# Editing a nanobody against neurocan core protein

The nanobody covered a surface made of loops, strands and a helix on neurocan core protein from Holothuria leucospilota. The patch was largely hydrophobic, with a histidine in one loop and acidic side chains on the helix. Every structure and outcome here was computed, and none comes from a binding measurement.

Target sequence: MATNSLTGILVVTLLANLCDARVLGDRNIPAATQKCPHLWKEYEDNCFLMYAIPASRADAKKECEEVQGGTLVAILTDRDDEFLESYWNQTSPFTTDIWIGLKRNPDNRDEFFWDNDVSLQHTNWIKGEPNDQDTEEDCVVYIRSKYNIGWNDRECYDYKYPFICMKPRV

Starting nanobody: QVQLQESGGGLVQAGGSLRLSCAASGSSGIIFIMGWYRQAPGKEREFVAAILIGGVSDYADSVKGRFTISRDNAKNTVYLQMNSLKPEDTAVYYCAVFPLFERGYAYWGQGTQVTVSS

Co-folded model of the target and the binder:
Amino acid sequence: MATNSLTGILVVTLLANLCDARVLGDRNIPAATQKCPHLWKEYEDNCFLMYAIPASRADAKKECEEVQGGTLVAILTDRDDEFLESYWNQTSPFTTDIWIGLKRNPDNRDEFFWDNDVSLQHTNWIKGEPNDQDTEEDCVVYIRSKYNIGWNDRECYDYKYPFICMKPRV
Amino acid sequence: QVQLQESGGGLVQAGGSLRLSCAASGSSGIIFIMGWYRQAPGKEREFVAAILIGGVSDYADSVKGRFTISRDNAKNTVYLQMNSLKPEDTAVYYCAVFPLFERGYAYWGQGTQVTVSS
């Protein structure tokens, strides 16, 4: 466990508190009663951390996966949208775009997948989106403006935005 | 690499206050999380408080309402205002920082002693 791929990341924190790799919580608690690490927001079966500092999509994904042991946020229900909009307002109220973990399928431009490999079921696209402008918009942002709140496809390389990491409670 | 210098510890009567500081230097990048841990003799190191670069903070239940964490991002310095101190707050207090986009390693200070006499 601690020495396999799941536990190779665990070495970087307190021995008792790093078995979920980088978690600050107690790794010996049964899964049904586990809490999120300090600074992470608990919602349903997952933990969330706002990075209220802009990053490229690639750096955001890397931070969530390699540093935090999770993924960029996935949004599976209307209630997930409602939670995330509230959490965003509480933690980064002056920003208008954040990266989410949705990415276009390179083999079928009408399909999207979450970074955690769940296929797209629920959507919250802004009207007229995704439009795949210039056939280059493979990444997705959550946008809020005076007139619109929802998802928009965005090219992956030239923008930096805040982002939210997500991981299961353990 | 990142060097941390804690200061502000000392001896104080129960009910008193202390303010700890920890200045980080040598960082080539942004420090995302800054925080405080403590260790009393014969006990494991425990979480006290932490603060994100955006100002969101969290506290151990045992110090909530008595301690306040803050940071000055221009100085890469984190502070811990400790009020209503109790003898059980006696410990070595360690500063810890987590730089953004590094492999999740925390950098630790050498610690500063806080002693609360009854």

Residues are numbered sequentially along each chain, not by an antibody scheme. Initially, CDR1 and CDR2 lay against target Leu39, Leu49 and Ile53, with CDR1 also on Tyr51. Binder Phe47 and Asp58 met target His38, while CDR3 reached target Tyr51, Ile53, Asp59 and Glu63. Each variant was made from the best design so far, called the template, and compared with it.

## 1. Tyr105Trp

Compared with the template, the binder carrying Tyr105Trp showed essentially no change in predicted affinity. This CDR3 tyrosine had no consistent contact with the target. The larger tryptophan reached target Ile9 and, as the binder shifted, its Arg103 hydrogen-bonded to the backbone of target Glu66. These additions brought no evident benefit, and the edit was not kept.

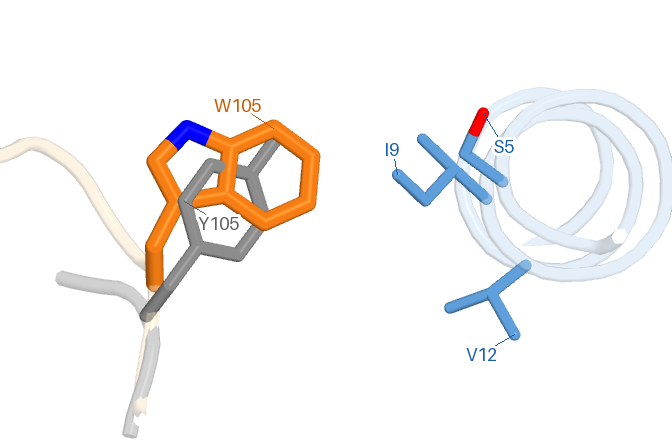
Tyr105Trp near target Ser5, Ile9 and Val12, with the old side chain gray, the new one orange and target residues blue. Throughout, dashed lines are the polar contacts of just the one model drawn; only those that persist from model to model count as bonds in the text.

## 2. Leu100Phe

The verdict on Leu100Phe was a predicted improvement in binding. The CDR3 leucine had rested against target Tyr51 and Ile53. With some repositioning of the binder, phenylalanine kept both and also reached target Ala55, Glu63 and Phe163. Its broad ring probably filled this mostly nonpolar site more completely. The variant became the template.

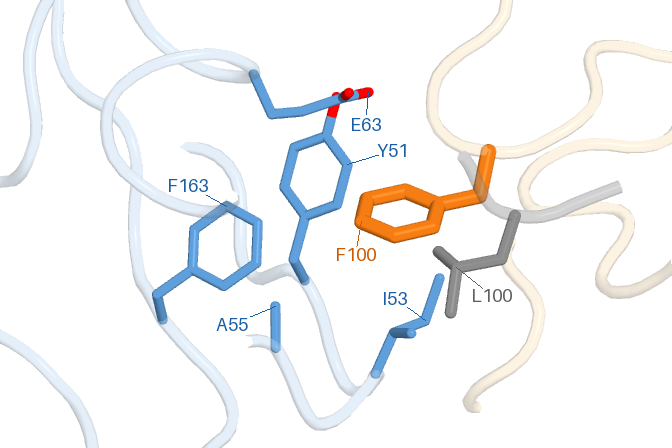
Leu100Phe among target Tyr51, Ile53, Ala55, Glu63 and Phe163.

## 3. Ala50Thr + Tyr105Arg

Ala50Thr + Tyr105Arg was expected to leave the binder far less able to bind. In the template, CDR2 Ala50 sat against target Leu39, and CDR3 Tyr105 only grazed target Leu15. The variant could not be placed reliably, so its contacts were unknown. Threonine may have crowded Leu39, or arginine's charge may have been unwelcome, but the effects could not be separated. Both edits were dropped.

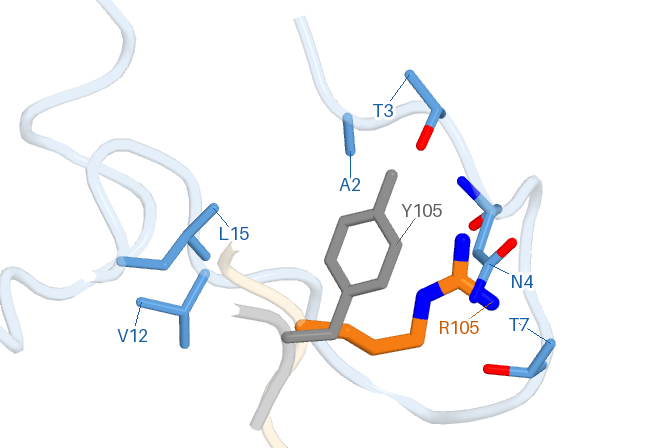
Tyr105Arg, overlaid on the template's placement, near target Ala2, Thr3, Asn4, Thr7, Val12 and Leu15.

## 4. Ile53Pro + Phe101Leu

Relative to the template, Ile53Pro + Phe101Leu showed a large loss of predicted affinity. The binder's Ile53, in CDR2, had lain against the target's own Ile53. CDR3 Phe101 had touched target Lys62 and hydrogen-bonded through its backbone to target Glu63. No dependable complex emerged for the variant. Proline restricts the backbone and could have distorted CDR2, though this pair alone could not assign blame. The template stood.

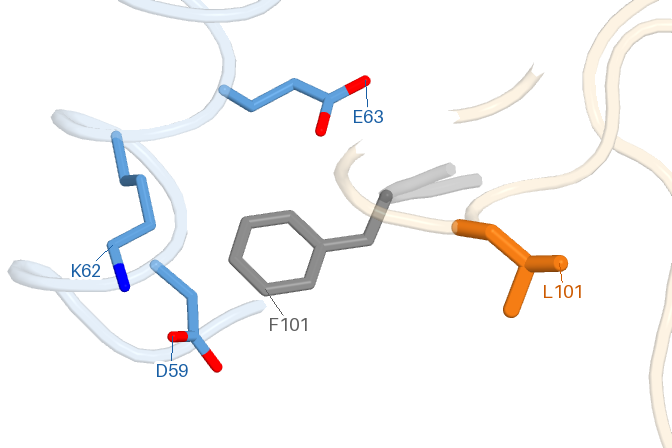
Phe101Leu, overlaid on the template's placement, beside target Asp59, Lys62 and Glu63.

## 5. Gly54Asn + Phe98Met

For Gly54Asn + Phe98Met, the computed verdict was an improved binder. CDR2 Gly54 had only brushed target Ala52, whereas asparagine settled against it and hydrogen-bonded to the backbone of target Thr91. In CDR3, Phe98 had skimmed target Leu15, and methionine lightly touched target Tyr51 and Gln68. The binder moved, parting its Leu52 from target Leu49 and its Val56 from target Thr91.

The new hydrogen bond was a plausible source of the gain, but neither edit was tested alone. Both were carried forward.

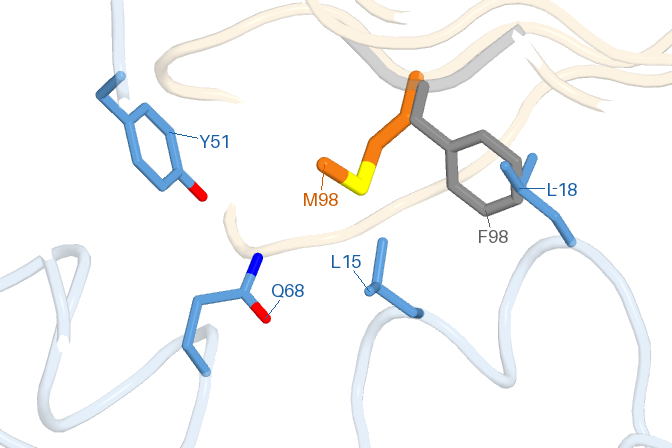
Phe98Met with target Leu15, Leu18, Tyr51 and Gln68.

## 6. Phe32Tyr

Phe32Tyr was predicted to leave the binder much less able to engage the target. CDR1 Phe32 had nestled against target Leu49, Tyr51 and Ile53, and tyrosine no longer reached Leu49. The binder shifted, also breaking a salt bridge between its Arg103 and target Glu66. A hydroxyl is costly to bury and probably fitted this hydrophobic patch poorly. Phenylalanine stayed.

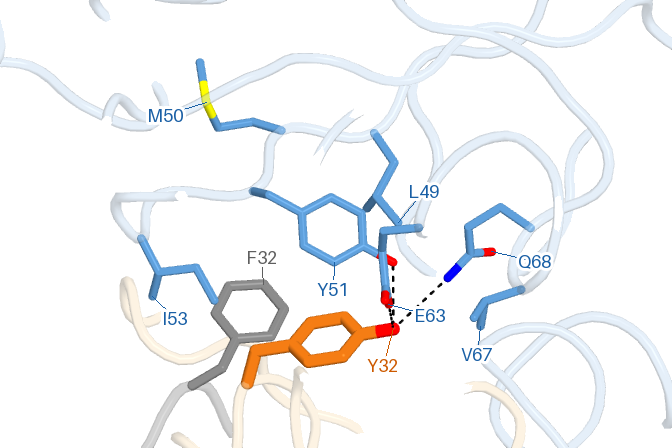
Phe32Tyr among target Leu49, Met50, Tyr51, Ile53, Glu63, Val67 and Gln68.

## 7. Phe101Leu

Against the template, the binder carrying Phe101Leu alone showed a gain in predicted affinity. Both the old and new CDR3 side chains leaned on target Asp59, so the contacts did not explain the gain, although the binder's position changed. The result suggested that Ile53Pro had caused the loss in variant 4, with the caveat that the template had changed since. Leu101 joined the template.

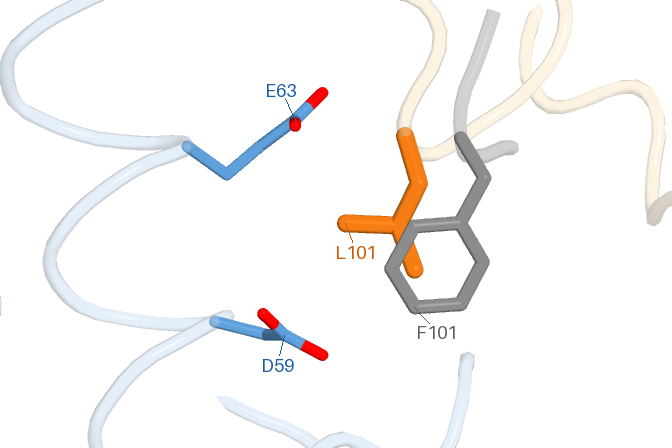
Phe101Leu beside target Asp59 and Glu63.

## 8. Leu52Asp

The modelled verdict on Leu52Asp was a severely impaired binder. CDR2 Leu52 had covered target Leu39, while aspartate made only glancing contact with target Met50. In the rearranged complex, binder Val56 regained target Thr91, but binder Ile53 left target Ile53 and binder Asn54 left target Ala52. A short, charged side chain probably could not replace leucine on this nonpolar surface. The edit was discarded.

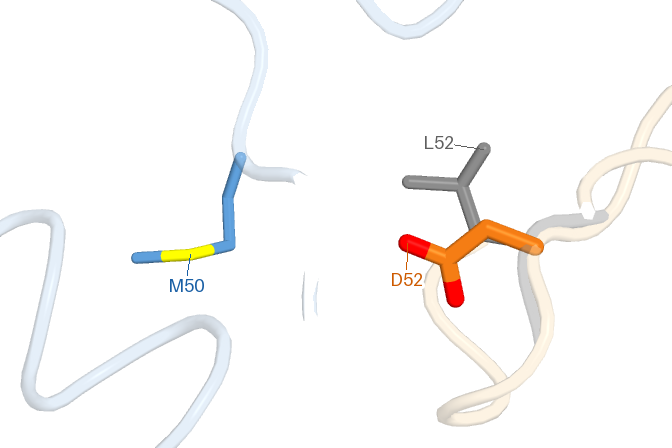
Leu52Asp near target Met50, with the template overlaid on the variant's placement.

## 9. Ile33Val

Ile33Val was expected to leave the binder about as able to bind as before. CDR1 Ile33 had pressed against target Leu39, which the shorter valine scarcely reached. The binder shifted, and its Tyr37 met target Leu14. Either that contact compensated or the extra carbon of isoleucine mattered little. The template kept Ile33.

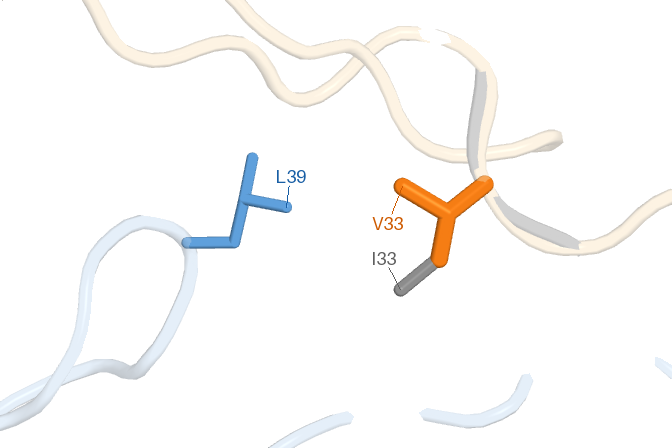
Ile33Val beside target Leu39, with the template overlaid on the variant's placement.

## 10. Leu52Phe + Arg103Leu

Compared with the template, Leu52Phe + Arg103Leu showed a steep fall in predicted affinity. In CDR2, Phe52 kept leucine's contact with target Leu39 and added Leu49. In CDR3, Arg103 had just brushed target Val67, while Leu103 lay against Glu66 and Val67. Binder Leu101 also gained target Lys62 and Glu63, including a hydrogen bond from its backbone to Glu63.

However, the displaced binder lost the contact between the two Ile53 residues, and its Asp58 let go of target His38 entirely. Those losses may have outweighed the additions, though neither edit could be singled out. Both were dropped.

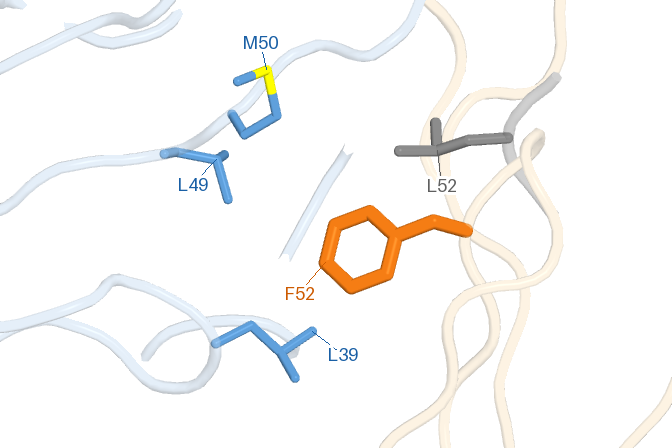
Leu52Phe with target Leu39, Leu49 and Met50.

## 11. Phe32Tyr

For Phe32Tyr, now on the template containing Leu101, the predicted verdict was a greatly impaired binder. The CDR1 tyrosine kept target Tyr51 and Ile53 and hydrogen-bonded to the backbone of target Met50, but again lost Leu49. With the accompanying shift, binder Leu101 gained target Lys62 and Glu63, its backbone hydrogen-bonding to the latter. Even with a polar partner available, tyrosine seemed to suit the patch less well than phenylalanine, which was retained.

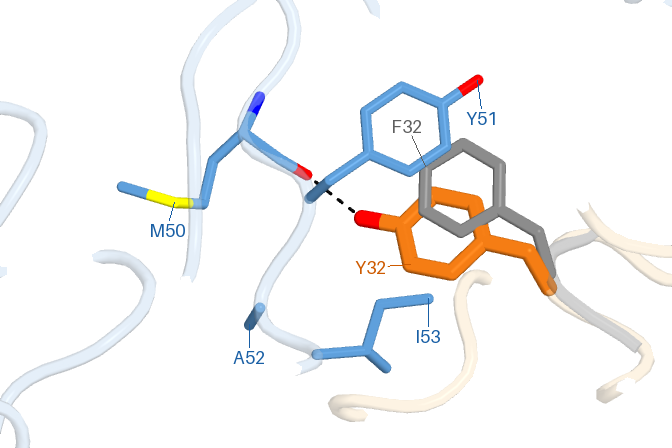
Phe32Tyr with target Met50, Tyr51, Ala52 and Ile53, the template overlaid on the variant's placement.

## 12. Asp58Asn

Asp58Asn was computed to leave the binder far less able to bind. CDR2 Asp58 had rested on target His38 and Leu39, hydrogen-bonding to His38 and to the Leu39 backbone. Asparagine kept the His38 interactions but lost those with Leu39 as the binder moved. Aspartate accepts hydrogen bonds at both side-chain oxygens, so exchanging one for a donor group, and losing the charge, probably undid this arrangement. Asp58 stayed.

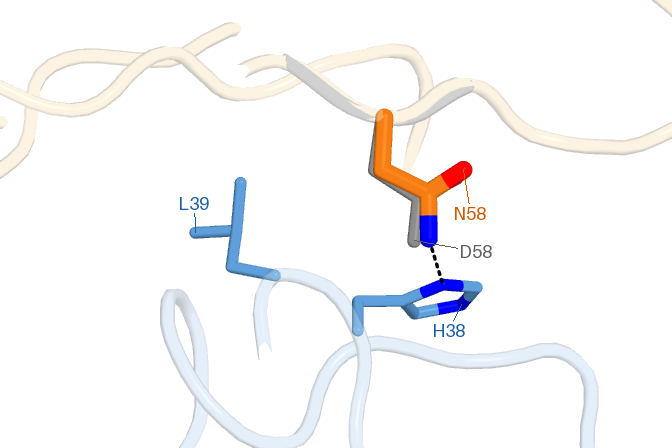
Asp58Asn beside target His38 and Leu39, with the template overlaid on the variant's placement.

## 13. Ser57Pro + Gly104Arg

Relative to the template, Ser57Pro + Gly104Arg showed a loss of predicted affinity. CDR2 position 57 only grazed target Leu39, before and after. In CDR3, Gly104 had skimmed target Val67, and arginine skimmed Glu66 instead. The binder shifted and its Leu52 regained target Leu49. These contacts did not account for the loss, though either edit could have restricted its loop's shape. Neither was kept.

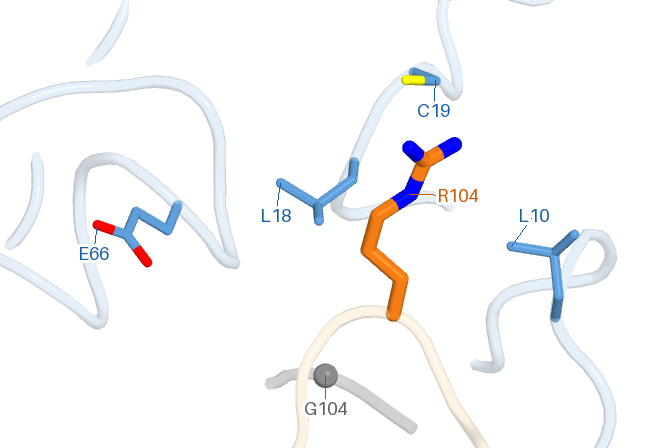
Gly104Arg near target Leu10, Leu18, Cys19 and Glu66, with the template overlaid on the variant's placement.

## 14. Leu101Pro

The computed verdict on Leu101Pro was a much weaker binder. Leucine had rested on target Asp59, but the proline variant had no trustworthy placement. Proline may have bent CDR3 unfavorably next to Phe100. It also cannot donate a backbone hydrogen bond, and this position's backbone had bonded to target Glu63 in some earlier designs. The template was unchanged.

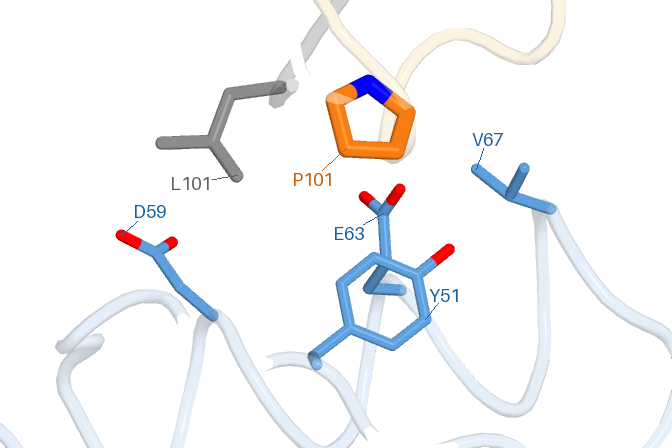
Leu101Pro, overlaid on the template's placement, near target Tyr51, Asp59, Glu63 and Val67.

## 15. Ala106Ser

Ala106Ser was predicted to leave the binder roughly as able to bind. This CDR3 alanine had no stable target contact. In a shifted complex, serine hydrogen-bonded to the backbone of target Ala21. Such a peripheral bond probably offered little over bonding to water, and the edit was not adopted.

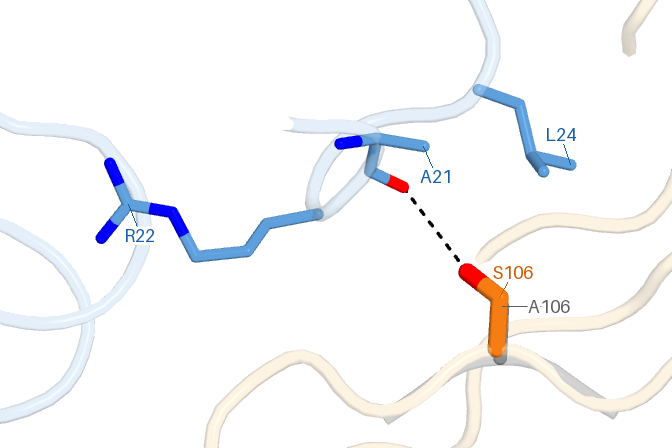
Ala106Ser near target Ala21, Arg22 and Leu24, with the template overlaid on the variant's placement.

## 16. Gly35Phe

Compared with the template, the binder carrying Gly35Phe showed no appreciable change in predicted affinity. CDR1 Gly35 had no lasting target contact, and phenylalanine only brushed target Cys19. The binder resettled, with its Leu52 on target Leu49 and its Tyr105 on target Ile9. The ring apparently found no pocket to fill, and the template stood.

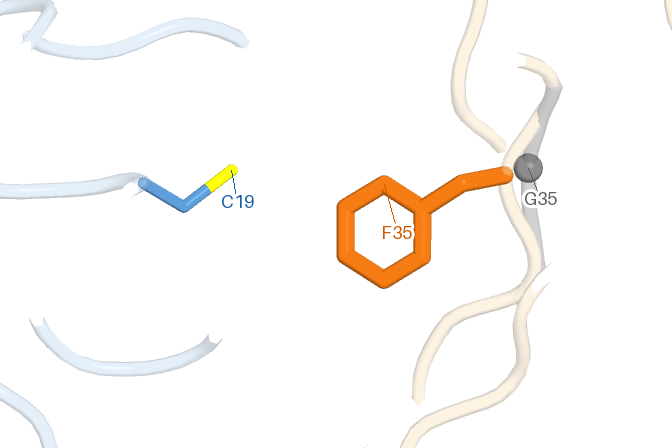
Gly35Phe near target Cys19, with the template overlaid on the variant's placement.

## The final design and what the target wants

The best design was variant 7, which carried Gly54Asn + Phe98Met + Leu100Phe + Phe101Leu. It was predicted to bind far better than the starting nanobody, and its interface was modelled with confidence.

Final nanobody: QVQLQESGGGLVQAGGSLRLSCAASGSSGIIFIMGWYRQAPGKEREFVAAILINGVSDYADSVKGRFTISRDNAKNTVYLQMNSLKPEDTAVYYCAVMPFLERGYAYWGQGTQVTVSS

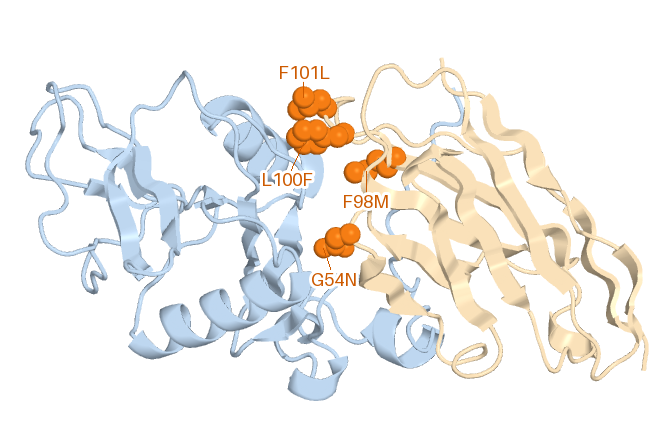
The final complex, with the target pale blue, the binder pale orange and side chains that differ from the start as orange spheres.

The predictions favored nonpolar coverage of target Leu49, Tyr51 and Ile53. Binder Phe32 did this best without a hydroxyl, and Phe100 outdid leucine, extending to target Ala55, Glu63 and Phe163. Binder Ile30 and Ile53 also lay against target Ile53. On the target helix, leucine was preferred at binder position 101, beside Asp59.

At target His38 and Leu39, the predictions favored the carboxylate of binder Asp58, accompanied by nonpolar Phe47, Ala50, Leu52 and isoleucine or valine at position 33. Binder Asn54, bonded to the target Thr91 backbone, and Met98, finally resting on target Val67, were supported only as a pair.

The predictions argued against tyrosine at binder position 32, aspartate at 52, asparagine at 58 and proline at 101, and less certainly against proline at 53. New peripheral contacts from binder positions 35, 105 and 106 brought no predicted gain. The models favored a closer fit on the central hydrophobic patch, with the hydrogen bonds of Asp58 left intact.